Scientist: The target is a phage tail assembly protein from Herbaspirillum.

Target sequence: MLSKPIMAHGQEVTEITLTSPTGPQIRAARALPYWMAGDNAMAINTEAASRLLVACAAIPQSSVDQLAAMDRNQLYWEVVGFFLGQETDDEVQLPFSLKEPTGKFTREVKALPYWVSPDGSMTINTDAASKYLLHCSGKDQEALDELSARELNSLYWAVAGFFLGGTSETKAN

Starting minibinder: SDDPDELGRAFIRRMLALEPEAERIFNRLEAEAIARGASGRDIRMIRLAHAIYRGMFKILRYVARRQRRN

In silico complex, binder last:
């Protein structure tokens, strides 16, 4: 229940139900709806979260812009919850193994799989990371589009991890 | 230096250092909300935020594990 109604599709709306975003919708947002920010551990990426909220709620951006600030904040946290807020094991479980990206692929994709802001916070570049995921997994896009937001989130960070970790040890990856 | 590998390692180490403090904060926030009779919605939002932070630390531990080797 919203604290105040909004107009969407010519109708007054008092409740918003969110559905989990699909792979294509996550790619279109261009970033995850959160930053990993060192001093706070996490911060909402309001631009990406707004794009995802449009998708998850099936309402126009102009309707999202009408939300009361407290309603908007609650919905942003719920959007992030699709990526991070699921109760699971203590450890990341990837649905399949990943191979390290080649130097040739890295040059050709013309981007790293993550964004860094001027203050040093990091998030995933979802457009680029999805291309890395295809390359590193060997799966086709149809197979990857069946994954949940939580699974994609884990896989995107695993892809980014090849560039952030610099590990010398490899297992099945 | 602005070595991307060193920047990434330092960032992840700083973030992981926050995990014990974050756990204490969220546990305290939930306990205080329950004690004051906060609404079910408010308590669910605290729990959601806590679950989100746990998910983030899980990701950070995964990435850090690939950095730490003996």
């Amino acid at each position: 229940m919203l604290s105040k109604p909004i107009m969407a599709h010519g109708q007054e709306v008092t409740e918003i139900t969110l559905t989990s975003p699909t792979g294509p919708q996550i790619r279109a947002a261009r970033a995850l709806p959160y930053w990993m920010a060192g001093d706070n551990a996490m911060a909402i990426n309001t631009e990406a979260a707004s794009r995802l909220l449009v998708a998850c709620a099936a309402i126009p951006q102009s309707s999202v812009d009408q939300l009361a600030a407290m309603d908007r904040n609650q919905l942003y946290w719920e959007v992030v919850g699709f990526f991070l807020g699921q109760e699971t094991d203590d450890e990341v479980q990837l649905p399949f193994s990943l191979k390290e990206p080649t130097g040739k692929f890295t040059r050709e994709v013309k981007a790293l799989p993550y964004w860094v802001s001027p203050d040093g916070s990091m998030t995933i570049n979802t457009d680029a990371a999805s291309k890395y995921l295809l390359h590193c997994s060997g799966k086709d896009q149809e197979a990857l589009d069946e994954l949940s937001a939580r699974e994609l989130n884990s896989l995107y960070w695993a892809v980014a991890g090849f560039f952030l970790g610099g590990t010398s040890e490899t297992k099945a990856n | 230096s602005d070595d991307p590998d060193e920047l990434g390692r330092a960032f992840i180490r700083r973030m992981l250092a926050l995990e014990p403090e974050a756990e204490r904060i969220f546990n305290r926030l939930e306990a205080e909300a329950i004690a004051r009779g906060a609404s079910g919605r408010d308590i669910r939002m605290i729990r959601l935020a806590h679950a989100i932070y746990r998910g983030m630390f899980k990701i950070l531990r995964y990435v850090a594990r690939r950095q730490r080797r003996n």

All structures and effects here are computed predictions, and none is confirmed by experiment.

The first round combines L48F, Y53H and M56H in the binder's second helix. L48 rests on target W77 and E78. Y53 touches target A41, M42 and W77 and hydrogen-bonds to the N40 and M42 backbone, while M56 meets target M36, A41 and M42. What happens?

Colleague: Computed binding drops sharply, so the start remains the running best. The variant cannot be placed reliably on the target. Polar histidines may suit this greasy surface poorly, but no single mutation can be blamed.

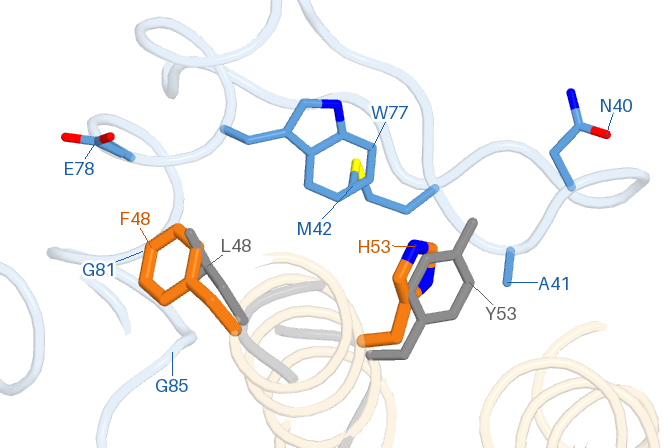
L48F and Y53H, laid onto the earlier pose near target N40, M42, W77 and E78, with old side chains gray, new ones orange and target residues blue. Dashes in these pictures mark polar contacts in a single prediction; a bond that most other predictions lack is treated as absent in the text.

Scientist: Next is D5R, in the binder's first helix, where the aspartate only grazes target F163.

Colleague: That is predicted to stabilize the complex, and it joins the running best. The arginine finds no lasting partner, and binder K58 loses its contact with target V92, so the contacts don't explain the gain.

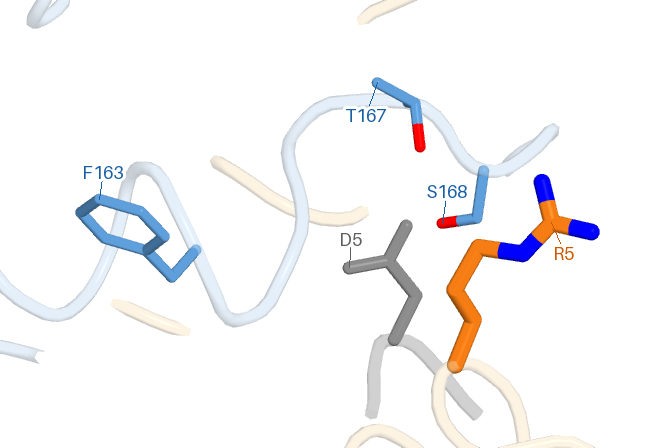
D5R near target F163, T167 and S168.

Scientist: What about Y62W? That second-helix tyrosine lies against target V92, L94 and A158.

Colleague: The variant is predicted to bind more weakly and is set aside. Tryptophan touches the same residues, and binder K58 regains target V92. Perhaps the larger ring fits this patch less comfortably.

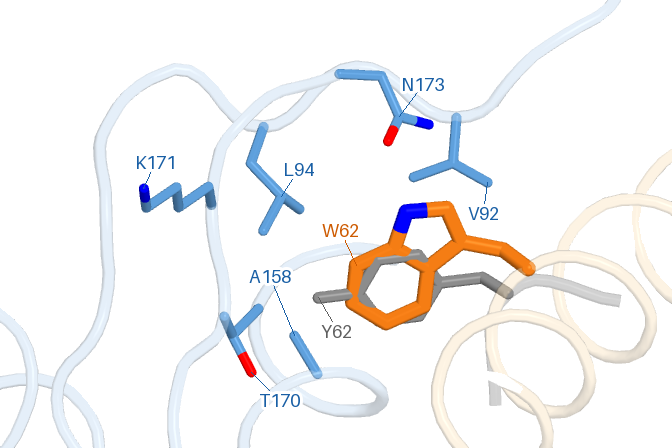
Y62W beside target V92, L94 and A158.

Scientist: In the first helix, binder M15 touches target M36, G38 and A41. How does M15V fare?

Colleague: It is predicted to be neutral, and methionine stays. Valine reaches only G38, while binder I52 picks up target M42. The methionine's longer reach seems dispensable here.

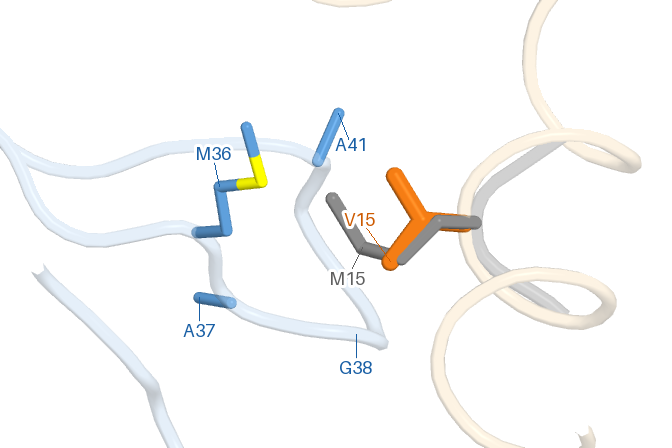
M15V with target M36, A37, G38 and A41.

Scientist: And M45I, in the second helix, where methionine leans on target Q74 and W77?

Colleague: The calculation disfavors it, so M45 is kept. Isoleucine holds Q74 but loses W77, probably because the shorter, branched side chain cannot stretch to the ring.

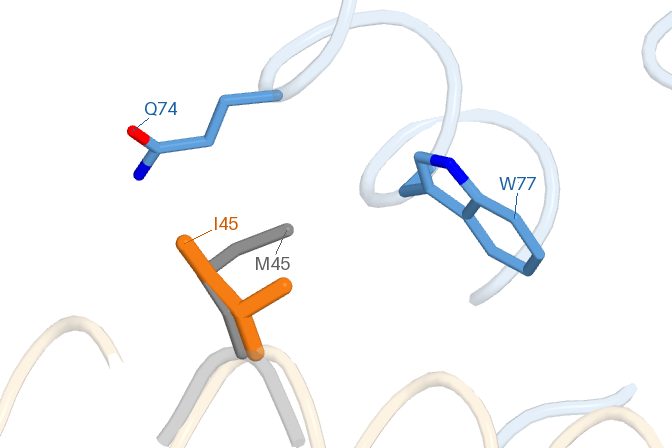
M45I beside target Q74 and W77.

Scientist: One turn along, binder A49 also touches target W77. What does A49Y do?

Colleague: Computed binding goes down, and the mutation is dropped. Tyrosine still meets W77, binder A51 and K58 gain hydrogen bonds to target Q86, and binder I52 reaches target M42. Those additions don't account for the loss, though a rigid ring may be awkward to accommodate beside W77.

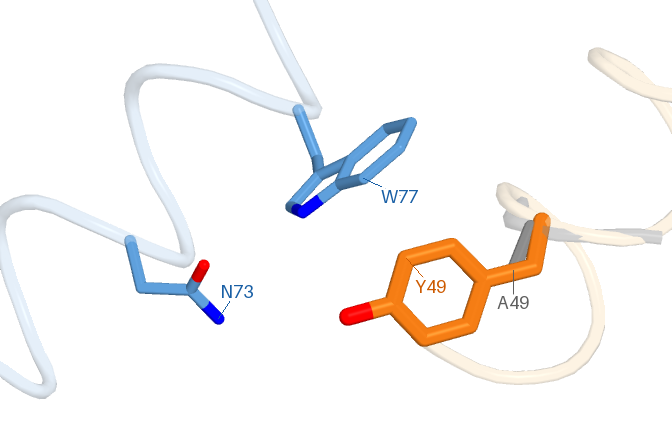
A49Y near target N73 and W77.

Scientist: R66E reverses a charge late in the second helix, where arginine lies against target F162.

Colleague: Predicted binding is essentially unchanged, and R66 remains. The F162 contact gives way to a backbone-to-backbone hydrogen bond with target T167. That bond needs no particular side chain, and charge appears to matter little here.

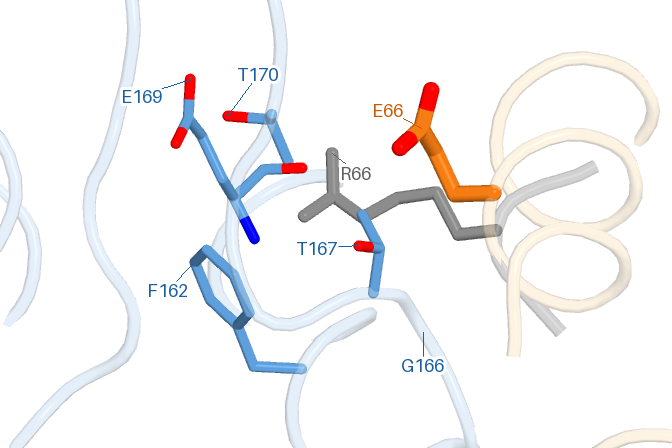
R66E near target F162, G166 and T167.

Scientist: This round combines R9K and M15W in the first helix with Y53P in the second. R9 has no regular partner, and M15 touches target M36, G38 and A41. Y53 meets target A41, M42 and W77 and hydrogen-bonds to the N40 backbone.

Colleague: Together they are predicted to destabilize the complex, and none is kept. K9 reaches target G165 and W15 covers target M36, N40, A41 and M42, but P53 merely brushes M42. Binder I52 and M56 gain contacts, while A49 and L60 lose theirs. Proline is a plausible culprit, since it removes the ring and tends to disrupt helices, but its effect isn't isolated.

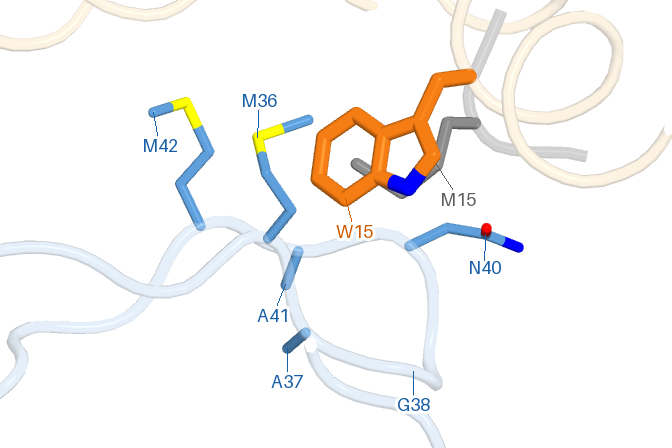
M15W among target M36, N40, A41 and M42.

Scientist: What about M56E alone? That second-helix methionine sits against target M36, A41 and M42.

Colleague: It is predicted to be strongly deleterious, so methionine stays. Glutamate still touches M36 and M42, which likely means pulling a charge out of water with nothing to balance it. Similar contacts can conceal very different chemistry.

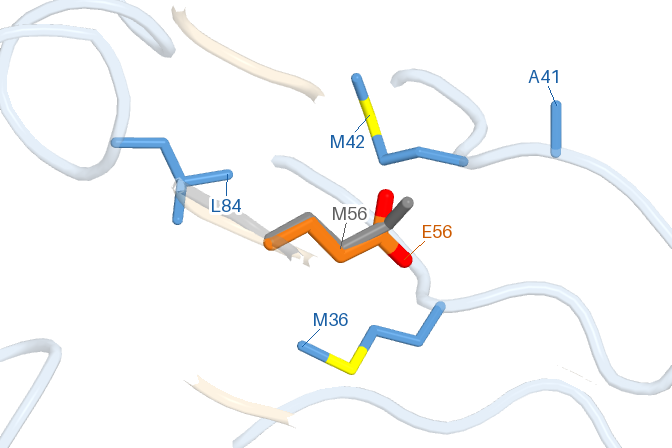
M56E with target M36, A41, M42 and L84.

Scientist: Further along that helix, binder V63 only skims target W157. What comes of V63Y?

Colleague: The design is predicted to bind far more weakly and is discarded. Tyrosine contacts target W157 and G161 and hydrogen-bonds to the W157 backbone, and binder R66 gains target T167. However, binder I59 loses target S154, and binder Y62 loses target A158. The added bulk may lever its neighbors away.

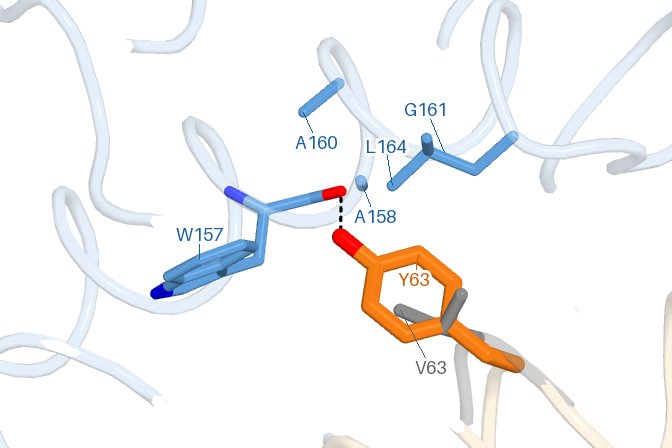
V63Y near target W157, A158 and G161.

Scientist: Back at the binder alanine that touches target W77, the next mutation is A49K.

Colleague: Computed binding goes up substantially, making this the running best. Lysine still contacts W77, but the binder shifts. Its P4 now touches target L112 and makes a backbone hydrogen bond to target Y114, and its L7 meets target V116. Binder M15, I59 and L60 give up some contact. Unlike tyrosine, a slender, flexible lysine may lie along the ring with its charge in water, favoring a pose that engages the first helix.

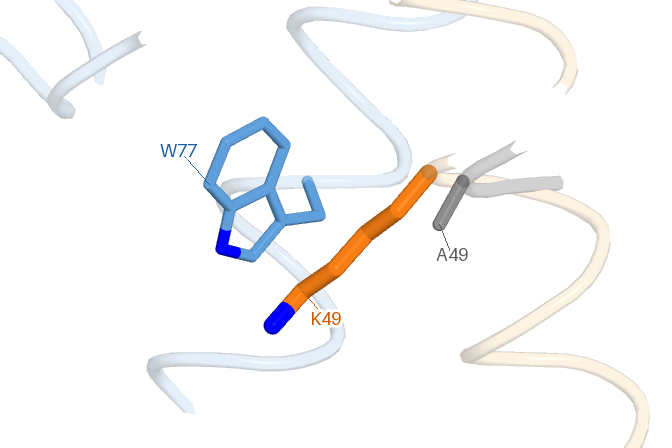
A49K beside target W77.

Scientist: Now come R5K, E6D and L18V, all in the first helix. R5 touches target F163 and hydrogen-bonds through its backbone to target Y114. E6 has no consistent contact, and L18 meets target N40.

Colleague: The calculation is indifferent, and the running best stands. K5 only brushes target Y114, F163 and L164, D6 stays free, and V18 keeps N40. These conservative swaps seem tolerable as a group.

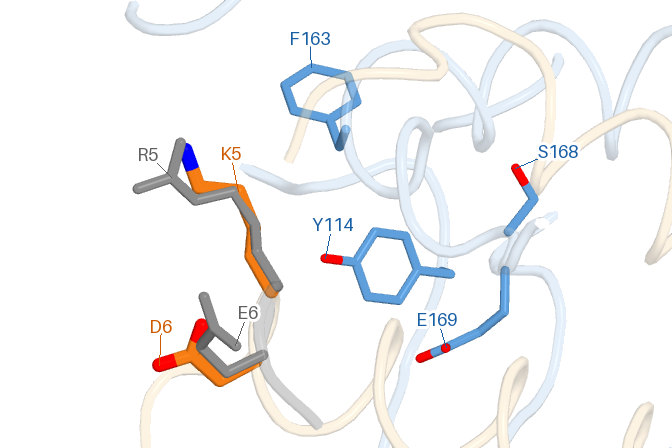
R5K and E6D near target Y114, F163, S168 and E169.

Scientist: How about R41A, K49L and N70E? In the second helix, R41 forms a salt bridge with target D71 and both touches and hydrogen-bonds to target Q74, while K49 rests on target W77. N70, in the binder's tail, is unengaged.

Colleague: That set is heavily disfavored by the calculation and isn't kept. A41 and E70 have no stable partners, though L49 still touches W77. The pose shifts, restoring contacts for binder I59 and L60 but detaching P4 and L7. Losing the salt bridge, the lysine or both could be responsible.

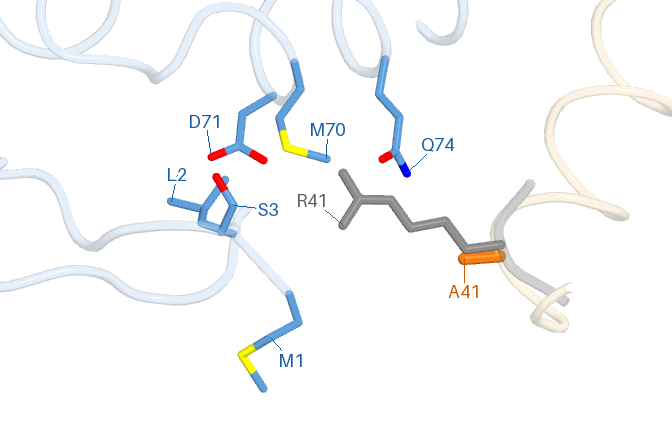
R41A near target M1, M70, D71 and Q74.

Scientist: And N70Q by itself, at that unengaged tail position?

Colleague: Computed binding holds level, so N70 stays. Glutamine finds no lasting partner either, suggesting that this position contributes little.

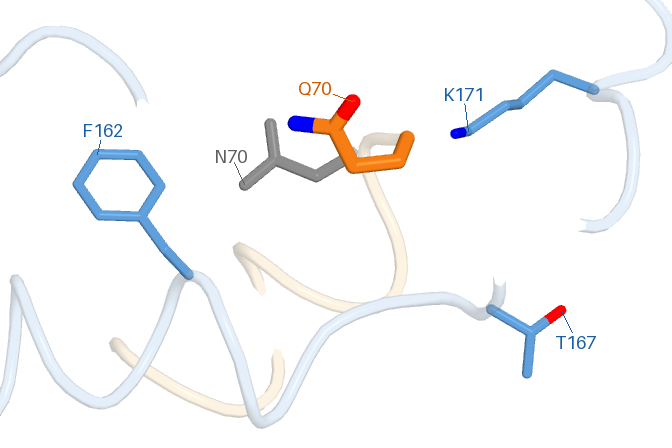
N70Q with target F162, T167 and K171.

Scientist: Binder I52, midway along the second helix, sits among target M42, W77, V80, G81 and L84. What does I52L do?

Colleague: It is predicted to destabilize the complex greatly, and isoleucine is retained. Leucine keeps those neighbors except G81. Binder A51 loses target G85, binder M15 and L18 leave target N40, and M15 and Y53 gain target A41, with Y53 also bonding to the N40 backbone. The two side chains are the same size, so shape probably matters: moving the branch seems to unsettle the surrounding fit.

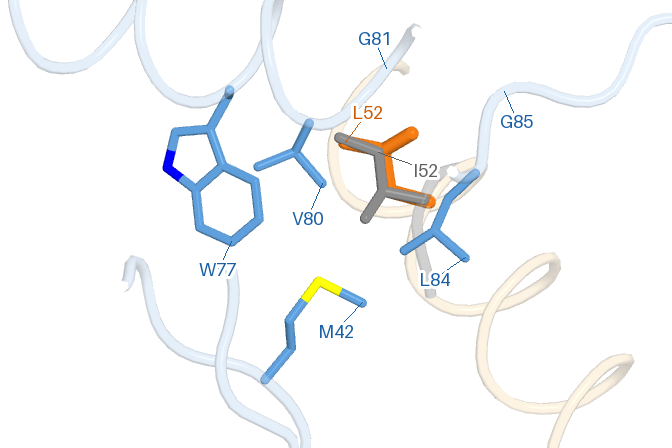
I52L among target M42, W77, V80, G81 and L84.

Scientist: Next are D2F, R41H and Q67T. D2, in the binder's opening loop, grazes target P118. R41 has its salt bridge to target D71 and hydrogen bond to target Q74, and Q67, late in the second helix, touches target G165.

Colleague: Much weaker binding is predicted, and the running best is unchanged. F2 is unengaged, T67 keeps G165, and H41 keeps Q74 but lacks the salt bridge. The binder moves, with P4 and L7 letting go while F11 and M15 reach target G38. Histidine is shorter than arginine and mostly uncharged, which may explain the loss, though the other mutations could contribute.

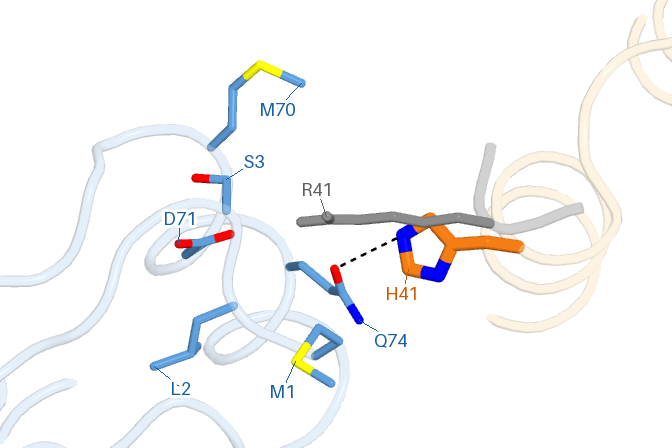
R41H near target M1, M70, D71 and Q74.

Scientist: What about A51R, Y62W and R69I? In the second helix, A51 touches target G85, and Y62 meets target V92, L94 and A158. R69, in the tail, has no regular partner.

Colleague: The combination is predicted to be beneficial and becomes the running best. R51 forms a backbone-to-backbone hydrogen bond with target Q86, W62 keeps the tyrosine's partners, and I69 brushes target L164. Binder R5 gains L164, and binder I59 regains target S154. Binder K58 moves its hydrogen bond from the backbone of target D89 to that of D90, and binder P4 loses its bond to target Y114. Y62W alone is disfavored in an earlier background, so its companions may outweigh it, or the altered pose may suit it better.

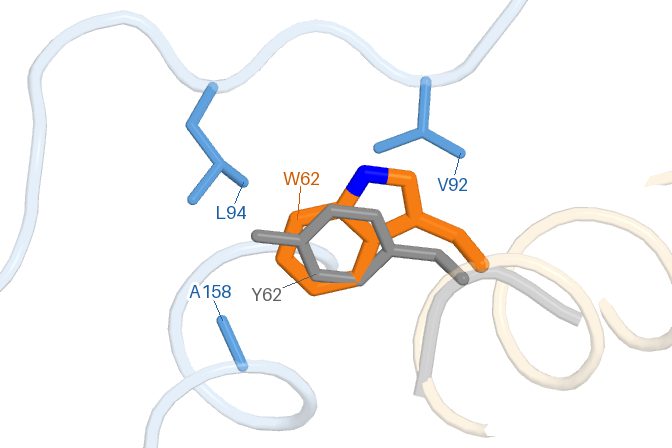
Y62W with target V92, L94 and A158.

Scientist: Which design comes out best overall?

Colleague: That one, carrying D5R, A49K, A51R, Y62W and R69I. It is predicted to bind far more tightly than the start.

Its sequence: SDDPRELGRAFIRRMLALEPEAERIFNRLEAEAIARGASGRDIRMIRLKHRIYRGMFKILRWVARRQRIN

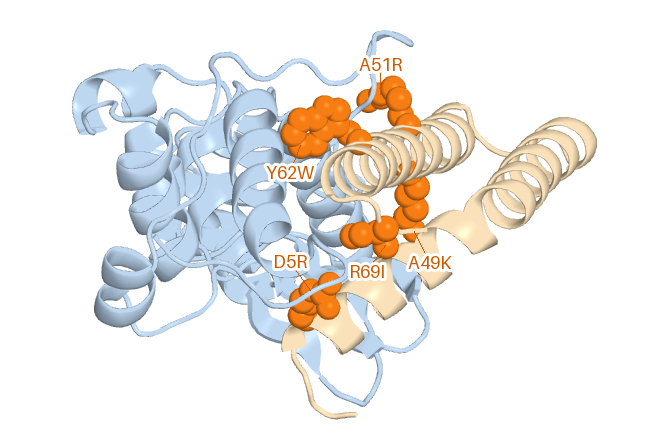
The final complex, with the target pale blue, the binder pale orange and side chains that differ from the start shown as orange spheres.

Scientist: So what does this target want from a binder?

Colleague: The predictions favor a closely fitted, mostly hydrophobic face on the second helix. Binder position 52 prefers isoleucine to leucine against target W77, V80, G81 and L84. Position 56 suits a nonpolar methionine beside target M36 and M42. Around target W77, long, flexible side chains do best: methionine at binder 45 and lysine at 49, the latter accompanied by first-helix contacts with target L112 and V116.

At the edges, arginine is favored over aspartate at binder 5, for unclear reasons. Binder R41, paired with target D71, and binder Y53, bonded to the target M42 backbone, look worth keeping, although that evidence comes from combined mutations. Binder R51, W62 and I69 are supported only as a set, while positions 15, 66 and 70 tolerate the single swaps tried.

The calculations argue against a negative charge at binder 56, a shorter branched residue at 45, tyrosine's bulk at 49 or 63, and probably proline within the helix. They seem to favor side chains that fit without displacing their neighbors over those that simply add contacts.